Mutating an antibody Fv against a DUF11 domain-containing protein

The target is a DUF11 domain-containing protein from Streptomycetaceae.

Target sequence: MAEVVEFAYEAPEISEEGDVVTWHWVIVNNGSEPVTKVVLTHRVTPTVVFDRLTGPSEVVGEVVKSRWETLGAGEKSEGTITAALPEDLTGTVQINGRVVWQNATAN

Starting VH and VL, each numbered sequentially: VH: QVQLVQSGAEVKKPGSSVKVSCKASGGSLLYVWLHWVRQAPGQGLEWIGRIFAYYDLTNYNQKFKGRATITADKSTSTAYMELSSLRSEDTAVYYCARSDNYYGLNLAYWGQGTLVTVSS VL: QIQLTQSPSSLSASVGDRVTITCSASSSRRPLYWYQQKPGKAPKAWIYYPDELASGVPSRFSGSGSGTDYTLTISSLQPEDFATYYCQQFRGKRWTFGGGTKVEIK

The two are predicted to dock like this:
Amino acid sequence: MAEVVEFAYEAPEISEEGDVVTWHWVIVNNGSEPVTKVVLTHRVTPTVVFDRLTGPSEVVGEVVKSRWETLGAGEKSEGTITAALPEDLTGTVQINGRVVWQNATAN
Amino acid sequence: QVQLVQSGAEVKKPGSSVKVSCKASGGSLLYVWLHWVRQAPGQGLEWIGRIFAYYDLTNYNQKFKGRATITADKSTSTAYMELSSLRSEDTAVYYCARSDNYYGLNLAYWGQGTLVTVSS
Amino acid sequence: QIQLTQSPSSLSASVGDRVTITCSASSSRRPLYWYQQKPGKAPKAWIYYPDELASGVPSRFSGSGSGTDYTLTISSLQPEDFATYYCQQFRGKRWTFGGGTKVEIK
Repeated sequence: MAEVVEFAYEAPEISEEGDVVTWHWVIVNNGSEPVTKVVLTHRVTPTVVFDRLTGPSEVVGEVVKSRWETLGAGEKSEGTITAALPEDLTGTVQINGRVVWQNATAN
Repeated sequence: QVQLVQSGAEVKKPGSSVKVSCKASGGSLLYVWLHWVRQAPGQGLEWIGRIFAYYDLTNYNQKFKGRATITADKSTSTAYMELSSLRSEDTAVYYCARSDNYYGLNLAYWGQGTLVTVSS
Repeated sequence: QIQLTQSPSSLSASVGDRVTITCSASSSRRPLYWYQQKPGKAPKAWIYYPDELASGVPSRFSGSGSGTDYTLTISSLQPEDFATYYCQQFRGKRWTFGGGTKVEIK
């Protein structure tokens, strides 16, 4: 079953030297009602050092958190995450997201 | 404006240790990356390490690994940098600096600095 | 060892002069940051690569960069611009600073 709040990452942009990566993310409320206290947590494995962020995002320890007080019905948001890759990377780097929210209640 | 307030200047003998403190005047240091950087007289800036106090995460410049210890007291929201086995070349102004929430590699806010003099 | 090479290490210039400072990364560049430091004071964040000025920085300052070379330019030097300027980049698991460029009034 599709989630009311969905997010996705586009294919990352990697610098010519392969030492800086940028992910572009999008989030949408597919529901007919607003959702509140939305938090999208972005985790990169293996651990990287985050730098420039666009969108309503901040570095929290080893993750990035993007936050919205409210996402209206059908509302979309987007941003980017730039990070320095480990010099000794032996495999791929992956980004994974997790989103939490509260439904707007009648009360 | 955020202000980082550091402990006062110190004079130390070779072989001893020094512990410098850093506290935010209008907030908490628990939920930001806090860095330590030093500057010897007439010289450039040298990064020592950083801490994210809430999760007790630290990273060190390899040059100082084994001599530098960065800690925090969560109850007082105060960070510390301890440097052991002091030598004359450790004479420097020691700064704390916190990252920008928006540019994670930027050292956005700096303390006033703490002069540590190691007299031989 | 990863190095950021700043040039010149010092310069003397007159009020009104155009001043350009260069920072070159030896093997890696982006992102890169500039700081201003006046004697006896802590450094201040100054320019976020490529050309975004920190809050309160006068518009006579600009930044640019391509590849591994980055510049800080002051279009018309003012007395309050006398300071040392540092570039900074994350590489080698550390925050690496350039050696600094001291700008002096002639």

All structures and outcomes here are computed predictions, and none has been checked by experiment.

The first trial, VH Tyr103Glu, is predicted to be strongly deleterious. This CDR-H3 tyrosine lies against target Arg52, and with glutamate the Fv has no reliable modelled pose. Glutamate could in principle pair with arginine, so the result suggests that a broad aromatic face matters more here than opposite charge.

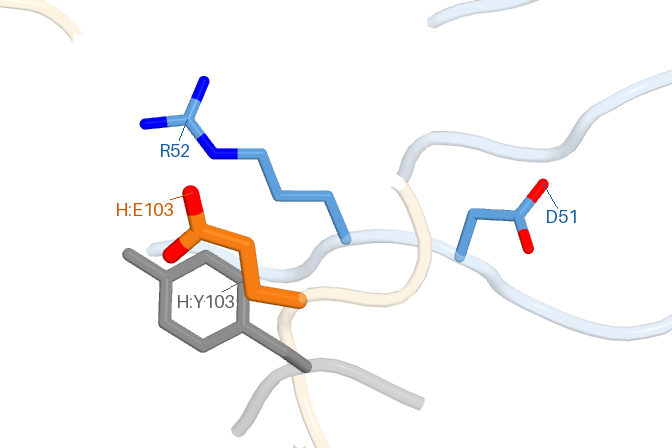
VH Tyr103Glu beside target Asp51 and Arg52, with the old side chain gray, the new one orange and target residues blue. Here and below, any dashes link polar atoms that lie close in one sampled model; the discussion ignores those that don't recur across predictions.

VH Leu105Tyr also comes out as strongly deleterious in the prediction. The CDR-H3 leucine rests on target Val49 and Asp51, and its backbone hydrogen-bonds to that aspartate. Tyrosine leaves the docking uncertain, perhaps because this spot suits a compact, nonpolar side chain.

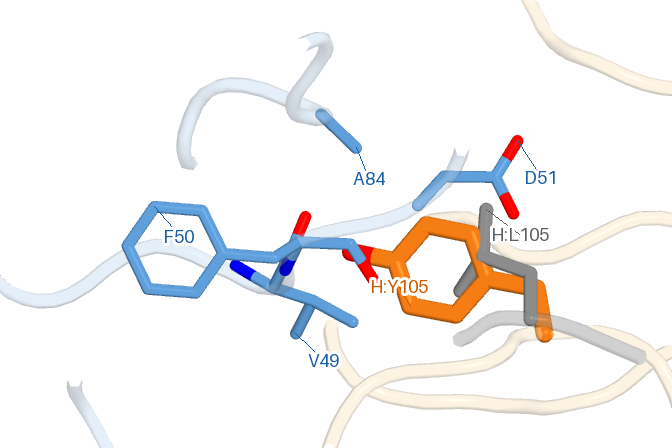
VH Leu105Tyr overlaid on the baseline pose, near target Val49, Phe50 and Asp51.

Combining VH Arg50Lys with VL Ser28Thr is predicted to be highly deleterious. VH Arg50 in CDR-H2 only grazes target Val49, and VL Ser28 in CDR-L1 just reaches target Glu17 and Asp19. Such faint contacts do not explain why these conservative mutations leave no convincing complex.

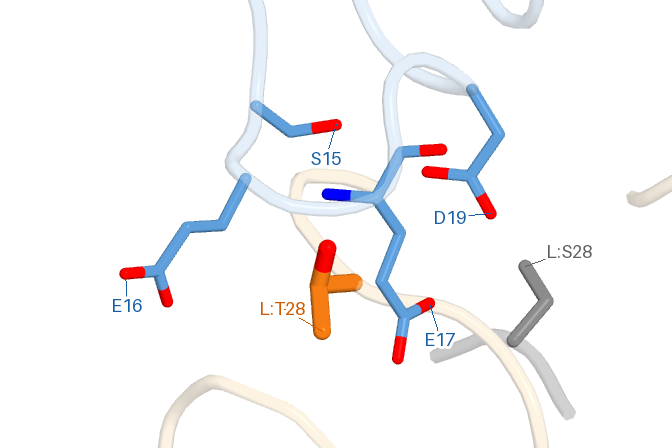
VL Ser28Thr overlaid on the baseline pose, near target Glu17 and Asp19.

For VH Leu105Gln with VL Pro50Thr, the prediction is again strongly deleterious. A polar amide replaces the leucine on target Val49 and Asp51, while the CDR-L2 proline being replaced only brushes target Arg52. The variant cannot be placed reliably, and this trial cannot apportion the blame.

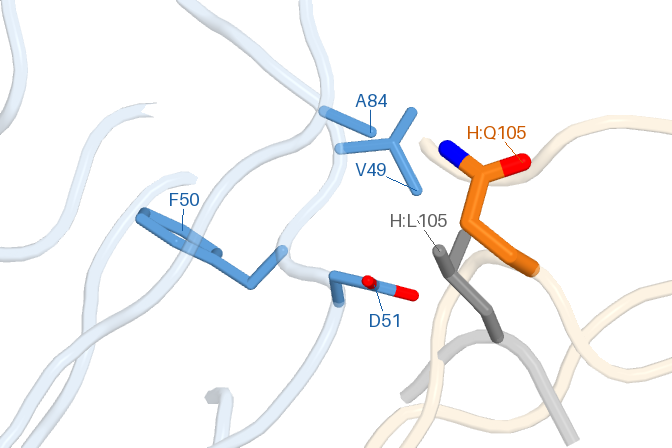
VH Leu105Gln with target Val49, Phe50 and Asp51.

VH Leu105His plus VL Pro31Ala is likewise predicted to be very deleterious. No dependable pose emerges. Histidine puts a polar ring in the leucine's place beside target Val49, but removing the CDR-L1 proline, which hardly contacts target Asp51, could also loosen its loop.

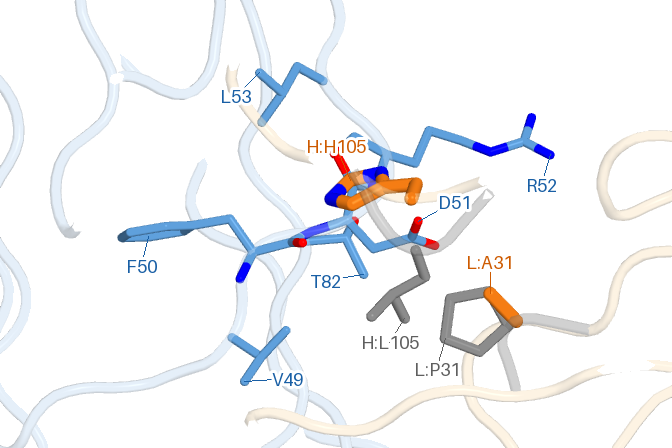
VH Leu105His and VL Pro31Ala overlaid on the baseline pose, near target Val49 through Leu53.

VH Gly104Pro is predicted to be beneficial and becomes the baseline. Glycine offers a backbone hydrogen bond to target Asp51, whereas proline lays its ring against target Phe50 and Val59. Hydrophobic packing and a stiffer CDR-H3 plausibly outweigh that lost bond.

The surroundings adjust too. VH Asn101 gains a hydrogen bond to the backbone of target Ser57, while the VL Arg29 backbone bonds to target Asp19 and VL Arg30 settles against it. VH Leu105 loses its backbone bond to target Asp51, and VL Arg91 its salt bridge to target Glu87.

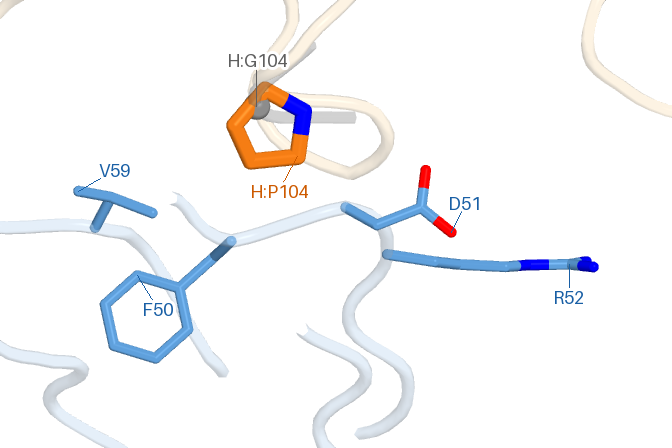
VH Gly104Pro with target Phe50, Asp51 and Val59.

Next, VH Leu57Lys with VH Tyr102Arg has a strongly deleterious predicted effect. The CDR-H2 leucine sits on target Gly61 and Glu62. The CDR-H3 tyrosine lies against target Leu53, pairs backbones with it and hydrogen-bonds to the backbone of target Gly55. Long, charged replacements may disrupt either patch, and the pose becomes uncertain.

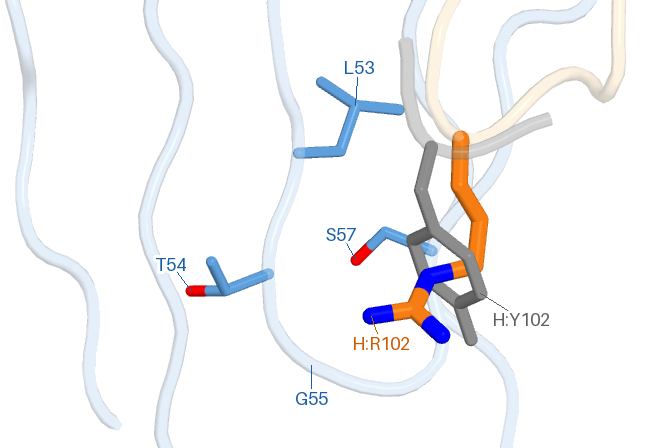
VH Tyr102Arg with target Leu53, Thr54, Gly55 and Ser57.

VL Glu52Ala is predicted to be neutral, so the baseline keeps glutamate. Alanine gives up a CDR-L2 salt bridge to target Arg52 and makes no lasting contact, and the VL Arg29 backbone bond to target Asp19 also goes. The salt bridge apparently contributes little, as is common for surface charge pairs.

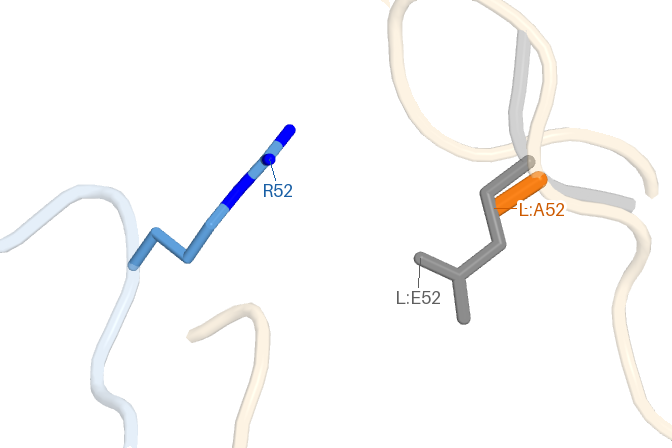
VL Glu52Ala with target Arg52.

Pairing VH Phe52Leu with VH Tyr102Arg is predicted to be severely deleterious. The CDR-H2 phenylalanine covers target Val60 and Gly61, where a flat ring may fit better than a branched leucine. The tyrosine on target Leu53 is replaced too, so this trial alone cannot say why no reliable pose remains.

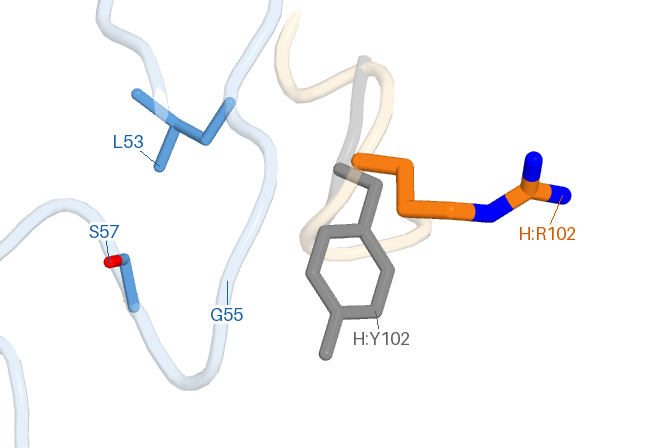
VH Tyr102Arg near target Leu53, Gly55 and Ser57.

With VL Arg91Tyr, the predicted effect is deleterious. The CDR-L3 arginine now only skims target Glu87. Tyrosine packs against that glutamate, but the VL Arg29 backbone bond to target Asp19 disappears. Positive charge may be useful near this acidic loop even without a steady salt bridge.

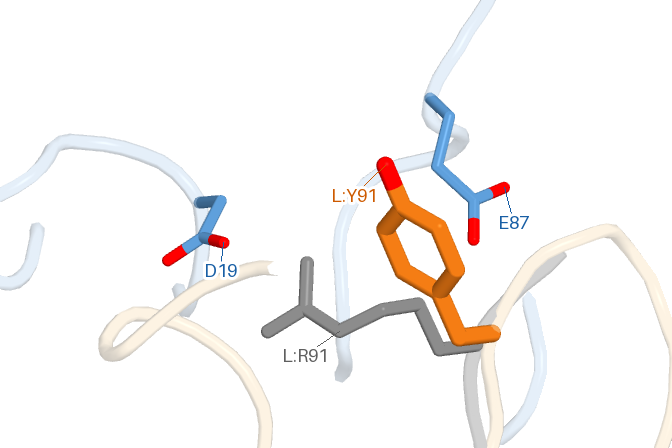
VL Arg91Tyr with target Asp19 and Glu87.

VH Tyr103Arg together with VL Arg30Gly is predicted to be strongly deleterious. In the baseline, the tyrosine both lies against target Arg52 and hydrogen-bonds to it, while the CDR-L1 arginine contacts target Asp19 and Glu87 and bonds to the backbone of target Leu85. Repulsion from target Arg52, loss of the VL side chain, or both could explain the uncertain docking.

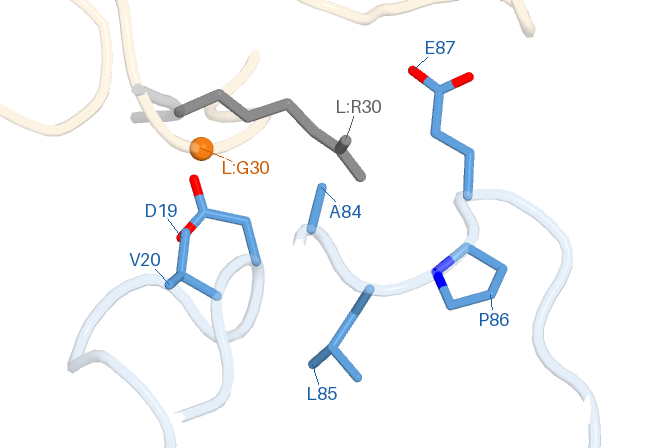
VL Arg30Gly with target Asp19, Leu85 and Glu87.

The prediction for VH Tyr103Leu with VL Tyr33Thr is also highly deleterious. These tyrosines hydrogen-bond to target Arg52 and Asp51, respectively. Leucine's side chain cannot make such a bond, and threonine is probably too short to reach from CDR-L1. No trustworthy complex emerges, and either mutation could be responsible.

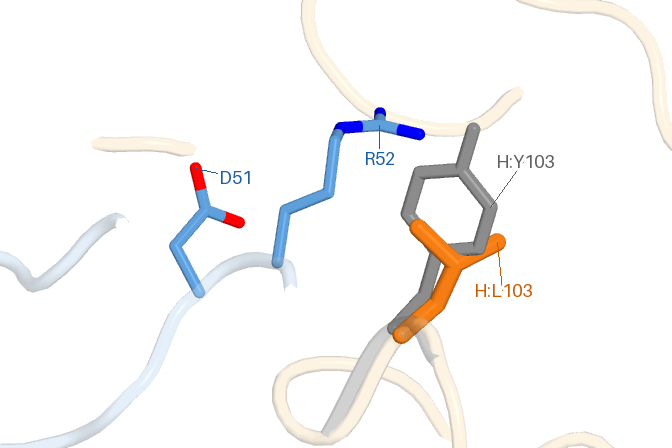
VH Tyr103Leu with target Asp51 and Arg52.

VH Tyr103Asp on its own is predicted to be strongly deleterious. It removes the ring and hydroxyl that engage target Arg52, leaving the pose unresolved. As with glutamate, a complementary charge seems a poor substitute for tyrosine.

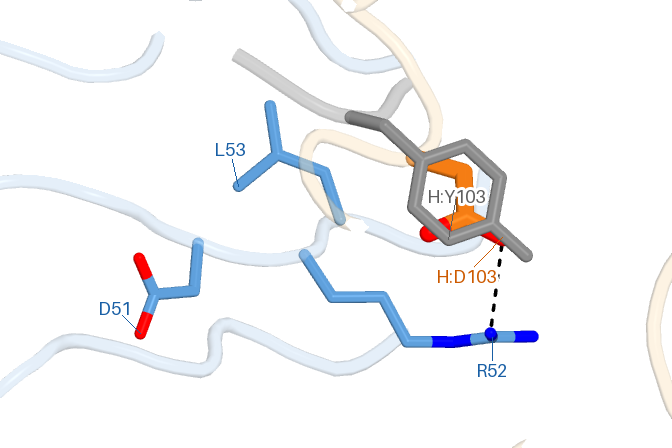
VH Tyr103Asp with target Asp51, Arg52 and Leu53.

Tried alone, VH Tyr102Arg is predicted to be beneficial and joins VH Gly104Pro in the baseline. Arginine keeps the backbone pairing with target Leu53 but gives up the packing there and the bond to target Gly55. VL Ser28 gains a hydrogen bond to target Asp19, while VL Arg30 leaves that residue and VH Asn101 loses its bond to target Ser57.

The new arginine also sits near the like charge of target Arg52, so the contacts do not readily explain the gain. The result does implicate VH Leu57Lys and VH Phe52Leu in the earlier paired losses, at least alongside this arginine.

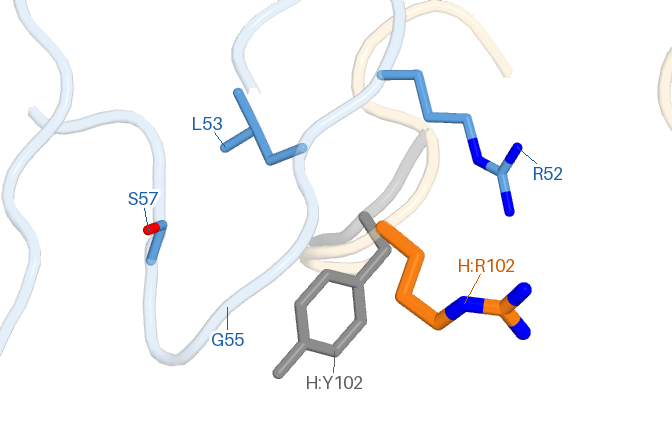
VH Tyr102Arg with target Arg52, Leu53, Gly55 and Ser57.

As a single mutation, VH Leu105Gln is predicted to be deleterious. Leucine now rests on target Asp51, whereas glutamine touches target Val49, Phe50 and Asp51 and hydrogen-bonds to the aspartate. The added contacts may not repay the cost of stripping water from an amide in partly hydrophobic surroundings.

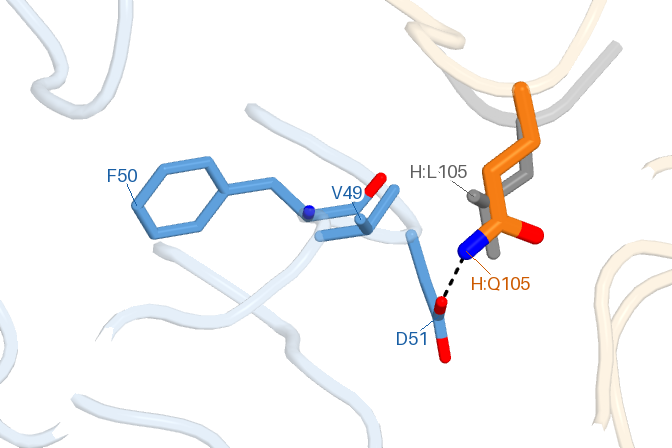
VH Leu105Gln beside target Val49, Phe50 and Asp51.

VH Arg50Val has a severely deleterious predicted effect. The arginine's marginal contact with target Val49 cannot account for losing a credible pose. Since the lysine-containing pair also fares badly, arginine may support the shape of the antibody's own binding loops.

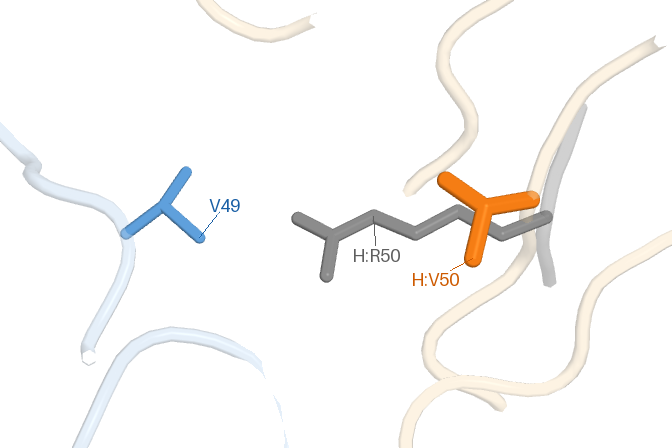
VH Arg50Val overlaid on the baseline pose, near target Val49.

VH Tyr31Asp with VL Pro50Thr is predicted to be beneficial, and both enter the baseline. The CDR-H1 tyrosine only brushes target Val59, and neither the VL proline nor either new residue holds a steady target contact. Elsewhere, VL Arg30 gains packing against target Ala84, VL Tyr33 bonds to the backbone of target Asp51, and VL Tyr49 settles against that aspartate. The benefit looks indirect and cannot be assigned to either mutation.

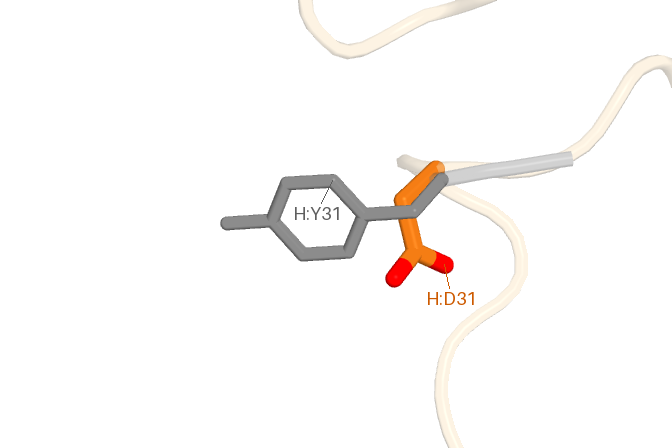
VH Tyr31Asp, with no target residue close enough to draw.

VH Asn101Ser is neutral in the prediction and is not kept. Both side chains at this CDR-H3 position only skim target Leu53 and Ser57. VL Tyr49 loses its packing against target Asp51 at no evident cost.

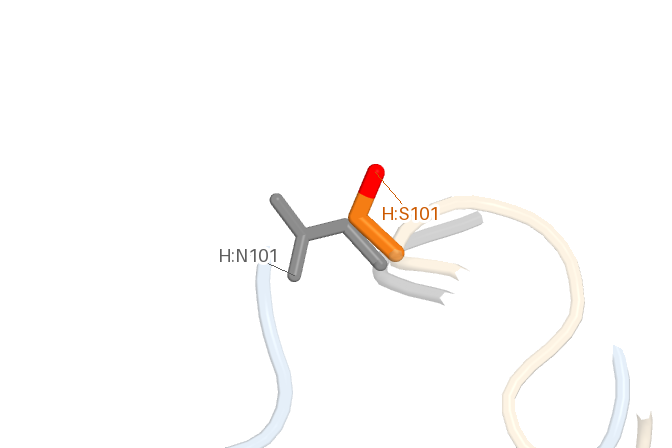
VH Asn101Ser, with no target residue near enough to show.

The best design carries VH Tyr31Asp, VH Tyr102Arg, VH Gly104Pro and VL Pro50Thr. It is predicted to be far better than the start, with a confidently modelled interface.

Final sequence: VH: QVQLVQSGAEVKKPGSSVKVSCKASGGSLLDVWLHWVRQAPGQGLEWIGRIFAYYDLTNYNQKFKGRATITADKSTSTAYMELSSLRSEDTAVYYCARSDNRYPLNLAYWGQGTLVTVSS VL: QIQLTQSPSSLSASVGDRVTITCSASSSRRPLYWYQQKPGKAPKAWIYYTDELASGVPSRFSGSGSGTDYTLTISSLQPEDFATYYCQQFRGKRWTFGGGTKVEIK

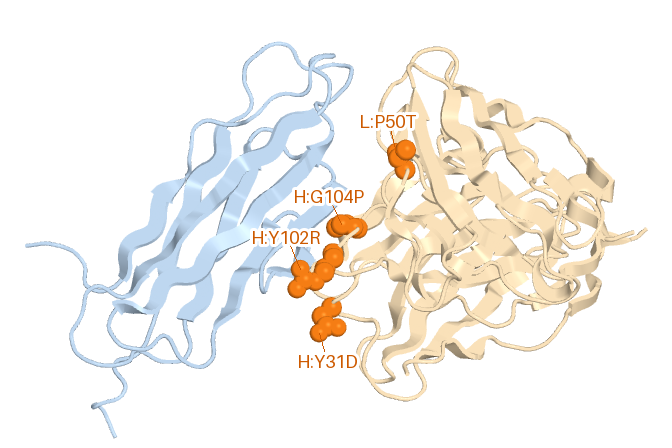
The final complex, with the target pale blue, the binder pale orange and side chains that differ from the start as orange spheres.

The predictions favor a binder that fits CDR-H3 against target Val49 through Leu53. That means tyrosine at VH 103 for target Arg52, proline at VH 104 against target Phe50, Asp51, Leu53 and Val59, and leucine at VH 105 on target Val49 and Asp51. VH 102 pairs backbones with target Leu53, with arginine preferred to tyrosine.

Around this center, the modelled interface relies on aromatic and nonpolar side chains. VL Tyr33 and Tyr49 engage target Asp51, VL Phe90 and Trp95 cover target Val49, and VH Trp33, Phe52 and Leu57 lie over target Val60 through Glu62. Positive charges suit the acidic loops, where VL Arg29, Arg30 and Lys93 pair with target Glu17, Glu87 and Asp88, respectively.

The predictions argue against acids at VH 103, larger or polar residues at VH 105, and replacing VH Arg50 or VL Arg91 just because they look idle. Paired trials also caution against leucine at VH 52 and lysine at VH 57. At the center of this site, they favor well-fitted rings and nonpolar side chains over an extra hydrogen bond or charge pair.